# A nanobody against a Thermoplasma PRC-barrel protein

The binder covers a surface of hydrophobic strands, bordered by a helix and by loops carrying both charged and nonpolar side chains. This surface belongs to a PRC-barrel domain-containing protein from Thermoplasma, and the sequence shown may be just one domain of it.

Target: MSSFEAYTIENLRGKYVYTNKGIFVGQVSDVILDFDNNVVHGLFIAKTNEKLVKDGDPISIPYNYVRSIGDIIILKSFPDLMHI

Starting nanobody: QVQLVESGGGLVQAGGSLRLSCAASGRTSSIYAMGWFRQAPGKEREIVGAINRIIGRTYYADSVRGRVTISRDYAQNTVYLQMNSLKPEDTAVYYCAANDNPWLAFSRYEGNYDYWGQGTQVTVSS

In silico complex, binder last:
Amino acid sequence: MSSFEAYTIENLRGKYVYTNKGIFVGQVSDVILDFDNNVVHGLFIAKTNEKLVKDGDPISIPYNYVRSIGDIIILKSFPDLMHI
Amino acid sequence: QVQLVESGGGLVQAGGSLRLSCAASGRTSSIYAMGWFRQAPGKEREIVGAINRIIGRTYYADSVRGRVTISRDYAQNTVYLQMNSLKPEDTAVYYCAANDNPWLAFSRYEGNYDYWGQGTQVTVSS
Repeated sequence: MSSFEAYTIENLRGKYVYTNKGIFVGQVSDVILDFDNNVVHGLFIAKTNEKLVKDGDPISIPYNYVRSIGDIIILKSFPDLMHI
Repeated sequence: QVQLVESGGGLVQAGGSLRLSCAASGRTSSIYAMGWFRQAPGKEREIVGAINRIIGRTYYADSVRGRVTISRDYAQNTVYLQMNSLKPEDTAVYYCAANDNPWLAFSRYEGNYDYWGQGTQVTVSS
């Protein structure tokens, strides 16, 4: 979690993100960087699944919630963002 | 743990401009998004706009779109609301708000903000 690799940004943008239960969240629009600590801060999703996020609003997924990255991104867990 | 102080309010003529400031202090490293809200006399508090403090992406309510700009100053933990082409209907108490929920890129819903300033009065004369 404390390190950043430059090629990871390009590999992340455009990937589809799913919850730990296999529910589609959205597509990575951008990667949020913490330049002060040289780490990835999070993944920005501009348009989200309305069944998971009220009104399909944009979210930032904290990077420590990413379980795995392959052809798709799977999260460790997903908070209740419908009752906000 | 986070304190917000608005400044820059005052009396301005219609068509004029005004810049509000929101200075954050305390545990500011936990602040992810900041928003500007306003409440006119006898009305419910409404969003003006919001900014993601890290990436600078903004949201503006339709009633002010094209007339306001939210910007930030990393060094001073300060967010600004530049208001142009002011109208009497913009008369309100303006509040700065912040959240520490990293999942909310920014939020237009006042219930998602945990920290609030005391407000600064803006009065637009006709």

Structures and outcomes alike come from a predictive model, and none is measured. Numbering runs sequentially along each chain, without an antibody numbering scheme. Every replacement is in the binder, and each variant is compared with the parent sequence, the best design up to that point.

## 1. What does Y32Q + P102M + W103R + A105M do?

It is predicted to weaken binding greatly, and no reliable pose emerges. In the parent, CDR3's W103 lies against target I59, I61, P62, Y65, F78, P79 and L81, and its backbone hydrogen-bonds to that of target S60. Charged arginine probably suits this hydrophobic pocket poorly, though the other replacements may contribute.

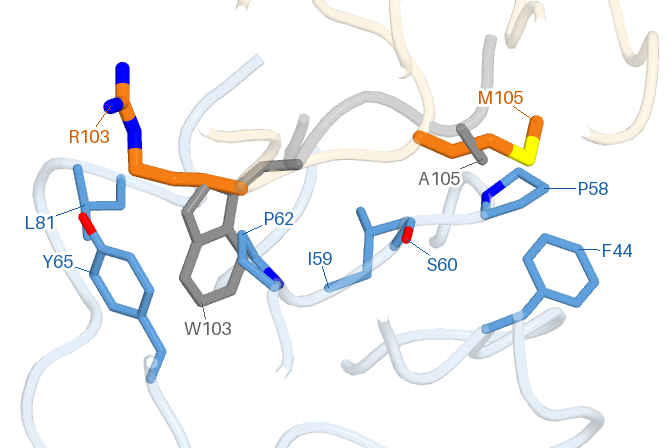
W103R + A105M near target F44, P58, P62 and Y65, with old side chains gray, new ones orange and target residues blue. Each close-up shows one of several predicted models, with close polar atoms joined by dashes; a bond that most other predictions lack is treated as absent in the text.

## 2. How does F106V + Y109L fare?

This variant is less likely to bind, by the model, and its placement is uncertain. In the parent's CDR3, F106 rests on target P58, while Y109 packs against target K54 and hydrogen-bonds to target D55. Leucine's side chain cannot make that bond, a possible cost.

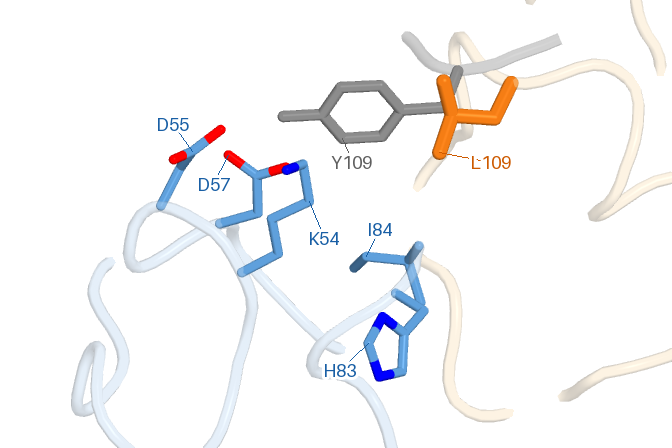
Y109L beside target K54, D55 and D57.

## 3. What follows from I55W + W103A?

The pair is predicted to destabilize the complex severely, leaving no dependable pose. Alanine would leave the pocket around W103 mostly empty. Tryptophan may also crowd target I32 and F44, where CDR2's I55 sits.

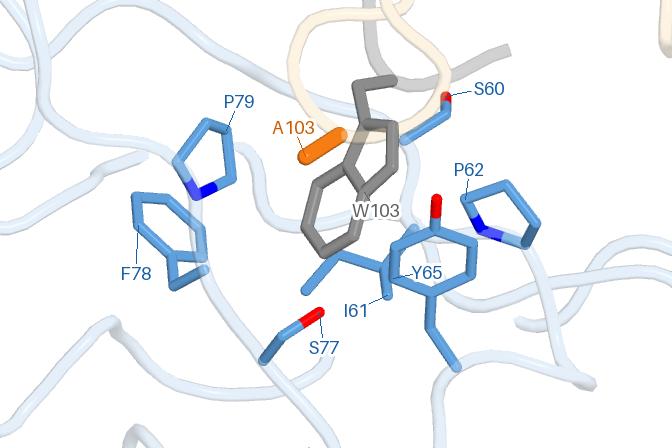
W103A near target I61, P62, Y65 and F78.

## 4. What about I55W + W103V + F106I + N112G?

By the model, binding is far less likely, and the binder cannot be placed with confidence. Valine is hydrophobic but probably too short to replace tryptophan's broad ring. With I55W present again, alongside changes at the contacts with target P58 and I84, the cause cannot be isolated.

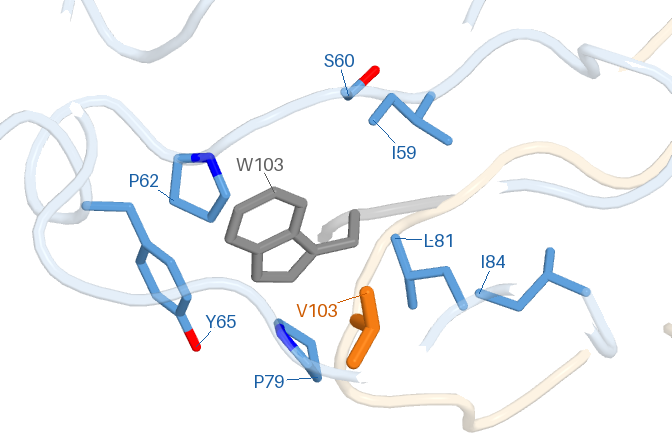
W103V near target I59, P62, Y65 and L81.

## 5. Where does I55K + R57M + P102L + Y109L lead?

These replacements are predicted to weaken binding. Binder K55 meets target D30 in place of I32 and F44, while M57 keeps the contact with target F44. Binder L102 reaches target H41 and S60 as well as P62. Binder L109 and L104 pack against target I84, but position 109 gives up target K54 and D55, and W103 loses target L81. The new contacts apparently do not repay the lost ones.

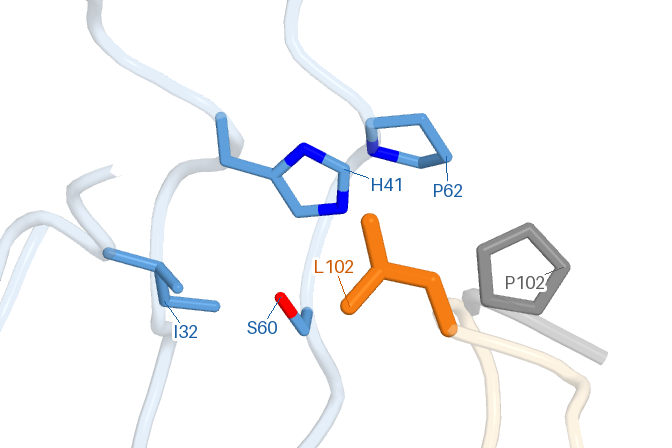
P102L beside target H41, S60 and P62.

## 6. What is the effect of I55P + L104F?

It is predicted to destabilize the complex, and the pose is unresolved. Proline could distort CDR2 where I55 meets target I32 and F44. The parent's L104 only grazes target L81, so the effect of a larger ring there is unclear.

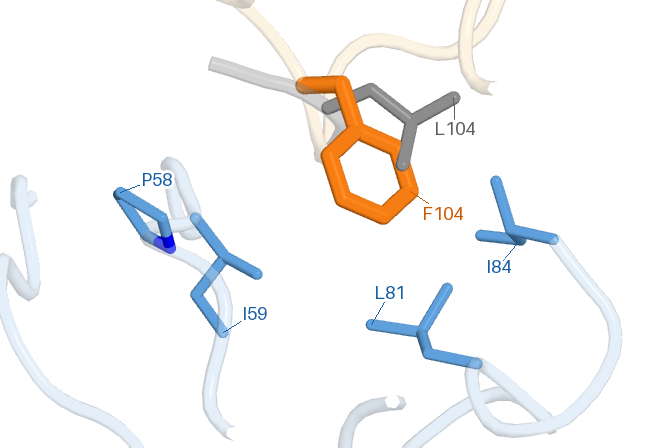
L104F near target L81 and I84.

## 7. How does I55L + Y109H compare?

Predicted binding is essentially unchanged, and the parent sequence stays. Leucine preserves the packing on target I32 and F44. Histidine keeps the contacts with target K54 and D55 and adds a hydrogen bond to target D57, suggesting that another polar ring can do tyrosine's job.

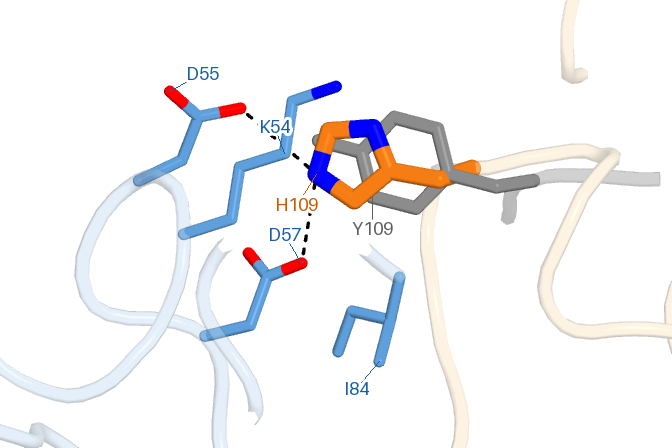
Y109H beside target K54, D55 and D57.

## 8. What comes of I54R + R57H + A105V + F106R?

The combination is predicted to strengthen binding greatly and becomes the parent sequence. Binder R106 retains phenylalanine's packing on target P58 and adds a salt bridge to target D57. Binder V105 keeps alanine's contacts with target F44, P58 and I59 and also reaches S60.

CDR2 meanwhile loosens: R54 leaves target I32 to brush the stretch from L33 to N37, and both H57 and I55 lose target F44. Better charge pairing and fuller packing in CDR3 may explain the gain, though no replacement is tested alone.

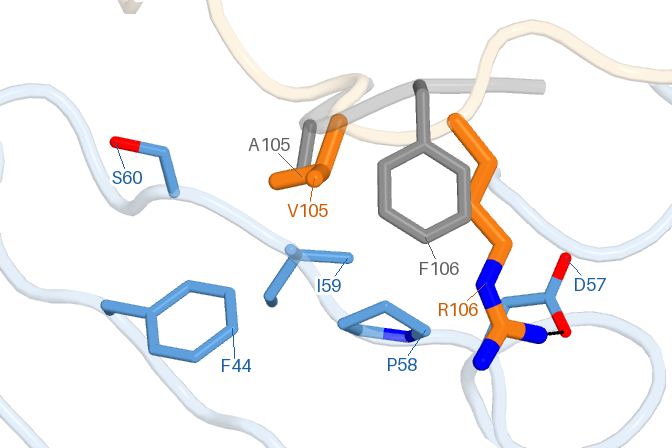
A105V + F106R near target F44, D57, P58 and S60.

## 9. What happens with I55M + P102L?

The variant is much less likely to bind, by the model, and has no trustworthy pose. In this parent, I55 packs against target I32 and H41, while P102 rests on target P62 and hydrogen-bonds to H41 through its backbone. Both replacements remain hydrophobic, so shape or loop flexibility may be the issue.

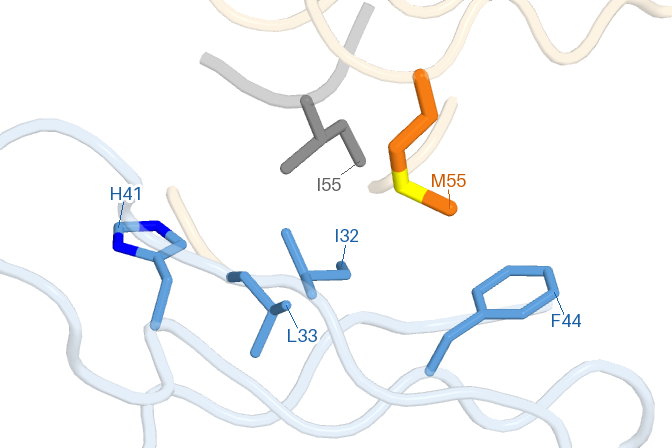
I55M near target I32, H41 and F44.

## 10. What does R54S + I55N change?

A sharp weakening of binding is predicted, with no settled pose. Serine would shorten R54's reach toward target D34 and D36, although that contact is faint. Asparagine would put a polar amide against target I32, a plausible mismatch.

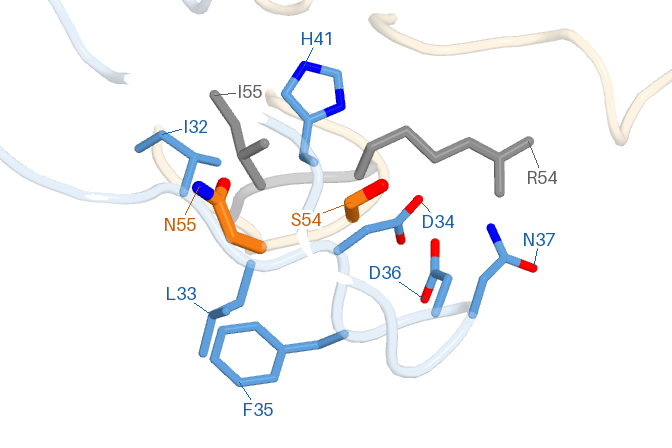
R54S + I55N, laid onto the parent's pose, near target I32, D34, D36 and H41.

## 11. How does V105E + R106P + Y109P + N112D turn out?

It is predicted to destabilize the complex heavily, and no convincing pose is found. Glutamate would bring charge against target F44, P58 and I59. The prolines remove the side chains that bond to target D55 and D57 from positions 109 and 106, and may bend CDR3. The aspartate adds further negative charge where N112 just touches target I84. Any of these could matter.

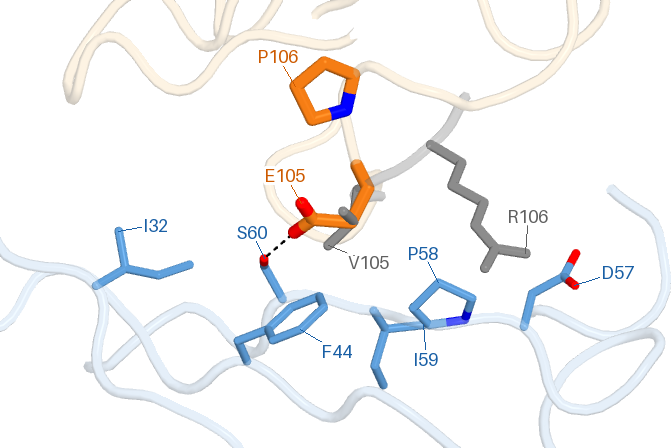
V105E + R106P near target F44, D57, P58 and I59.

## 12. What results from Y32W + P102T?

The variant is about as likely to bind as the parent, by the model, and is not kept. CDR1's W32 packs on target H41 as tyrosine does. Binder T102 trades packing on target P62 for H41, keeps the backbone hydrogen bond to H41 and adds one to target S60. Binder R54 gains a salt bridge to target D34 and contact with D36. These additions bring no net predicted gain.

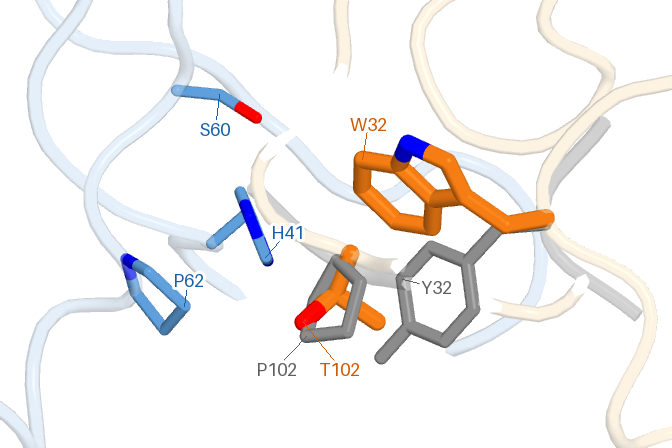
P102T + Y32W near target H41, S60 and P62.

## 13. What does S107G + N112G bring?

The pair is predicted to stabilize the complex and is carried forward. Before and after, position 107 has no lasting target contact and position 112 only skims target I84. Binder Y109, however, now packs on that isoleucine. The glycines may give CDR3 the freedom to settle closer.

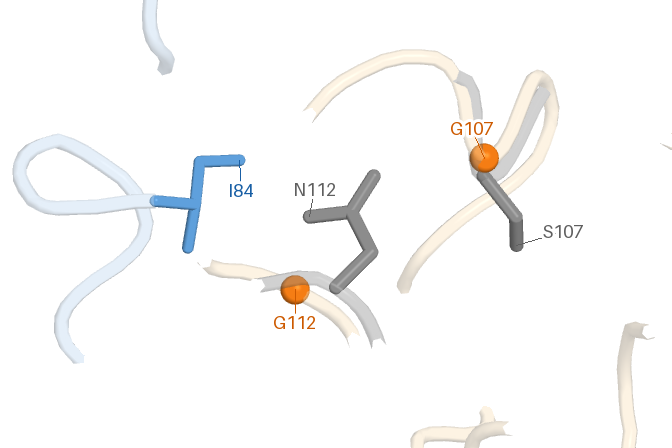
N112G + S107G with target I84.

## 14. How does P102V + Y109Q perform?

Binding is predicted to weaken drastically, and the pose becomes uncertain. Glutamine can hydrogen-bond but lacks the ring that Y109 lays against target K54 and I84. Valine also removes proline's backbone constraint beside target P62, so either replacement could be responsible.

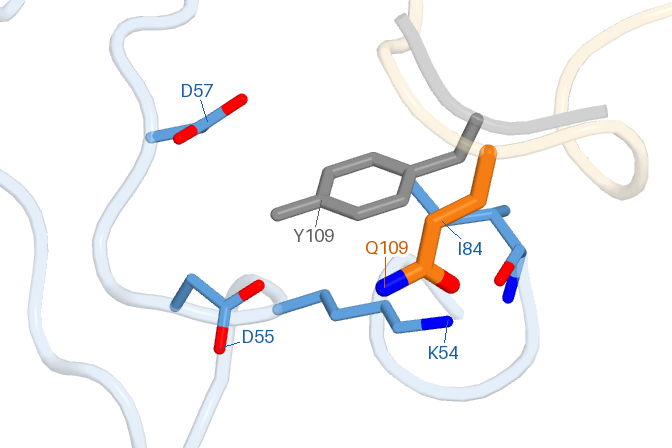
Y109Q, laid onto the parent's pose, near target K54, D55 and I84.

## 15. What is the outcome of Y32G + R108K?

By the model, this variant is far less likely to bind. Binder R108 forms salt bridges with target D55 and D57, whereas lysine, with its smaller charged group, keeps only D57. Binder G32 loses a faint contact with target H41 and may loosen CDR1. These modest contact changes do not fully explain so large a drop.

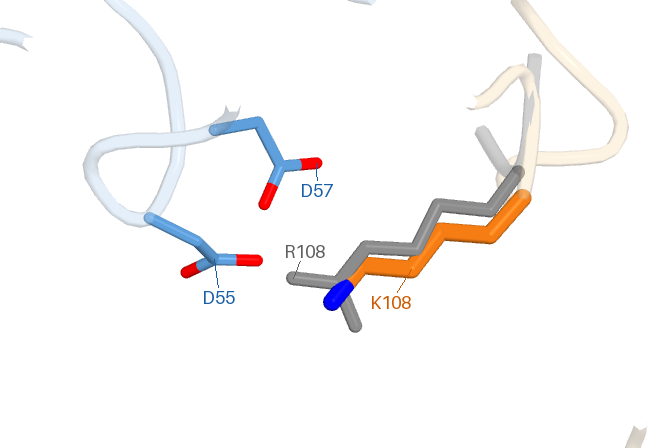
R108K beside target D55 and D57.

## 16. What does Y32N + A33I do?

It is predicted to strengthen binding and becomes the parent sequence. Binder N32 gives up tyrosine's light touch on target H41, and position 33 has no persistent target contact either way. Binder W103 newly reaches target L75. The benefit may be indirect, through loop positioning, but the contacts do not show how.

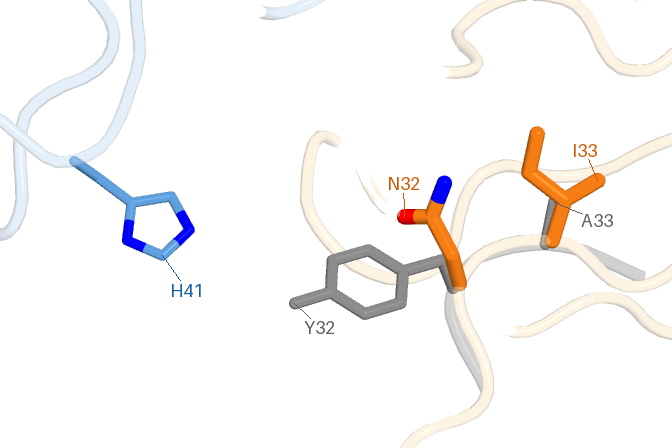
Y32N + A33I near target H41.

## What does this target want from a binder?

The best design is variant 16, which carries Y32N + A33I + I54R + R57H + A105V + F106R + S107G + N112G. Its interface is modelled with confidence, and it is predicted to bind far more strongly than the start.

Final nanobody: QVQLVESGGGLVQAGGSLRLSCAASGRTSSINIMGWFRQAPGKEREIVGAINRRIGHTYYADSVRGRVTISRDYAQNTVYLQMNSLKPEDTAVYYCAANDNPWLVRGRYEGGYDYWGQGTQVTVSS

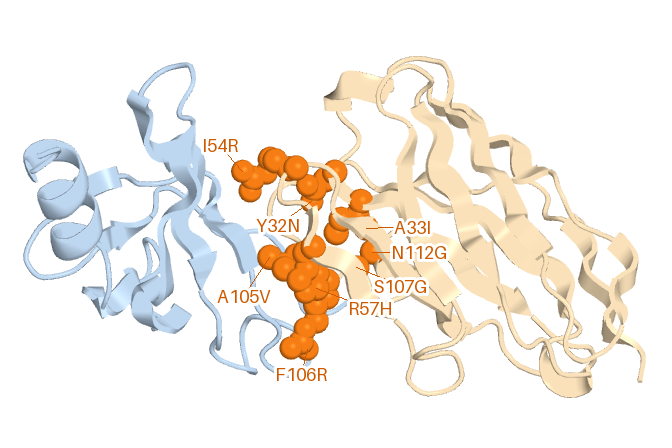
The final complex, with the target pale blue, the binder pale orange and side chains that differ from the start as orange spheres.

The predictions favor an interface built on CDR3. Binder W103 fills the hydrophobic pocket that includes target I61, Y65, L75 and F78, and pairs with the backbone of target S60. Beside it, compact P102 rests on target P62, and nonpolar V105 covers target F44, P58 and I59. Threonine at 102 is tolerated alongside Y32W.

At the acidic loop, the predictions favor arginines at binder 106 and 108, both paired with target D57 in the final design. Binder 109 suits a ring that can hydrogen-bond to target D55, either tyrosine or histidine. In CDR2, isoleucine or leucine at 55 suits target I32, and R54 ends up hydrogen-bonded to target H41. Glycines at binder 107 and 112 are favored together, as are N32 and I33, with little direct contact.

The model's results argue against replacing W103, putting polar or bulky side chains at binder 55, adding negative charge at 105, or removing the ring at 109. Since every variant combines replacements, these preferences remain inferences about individual positions.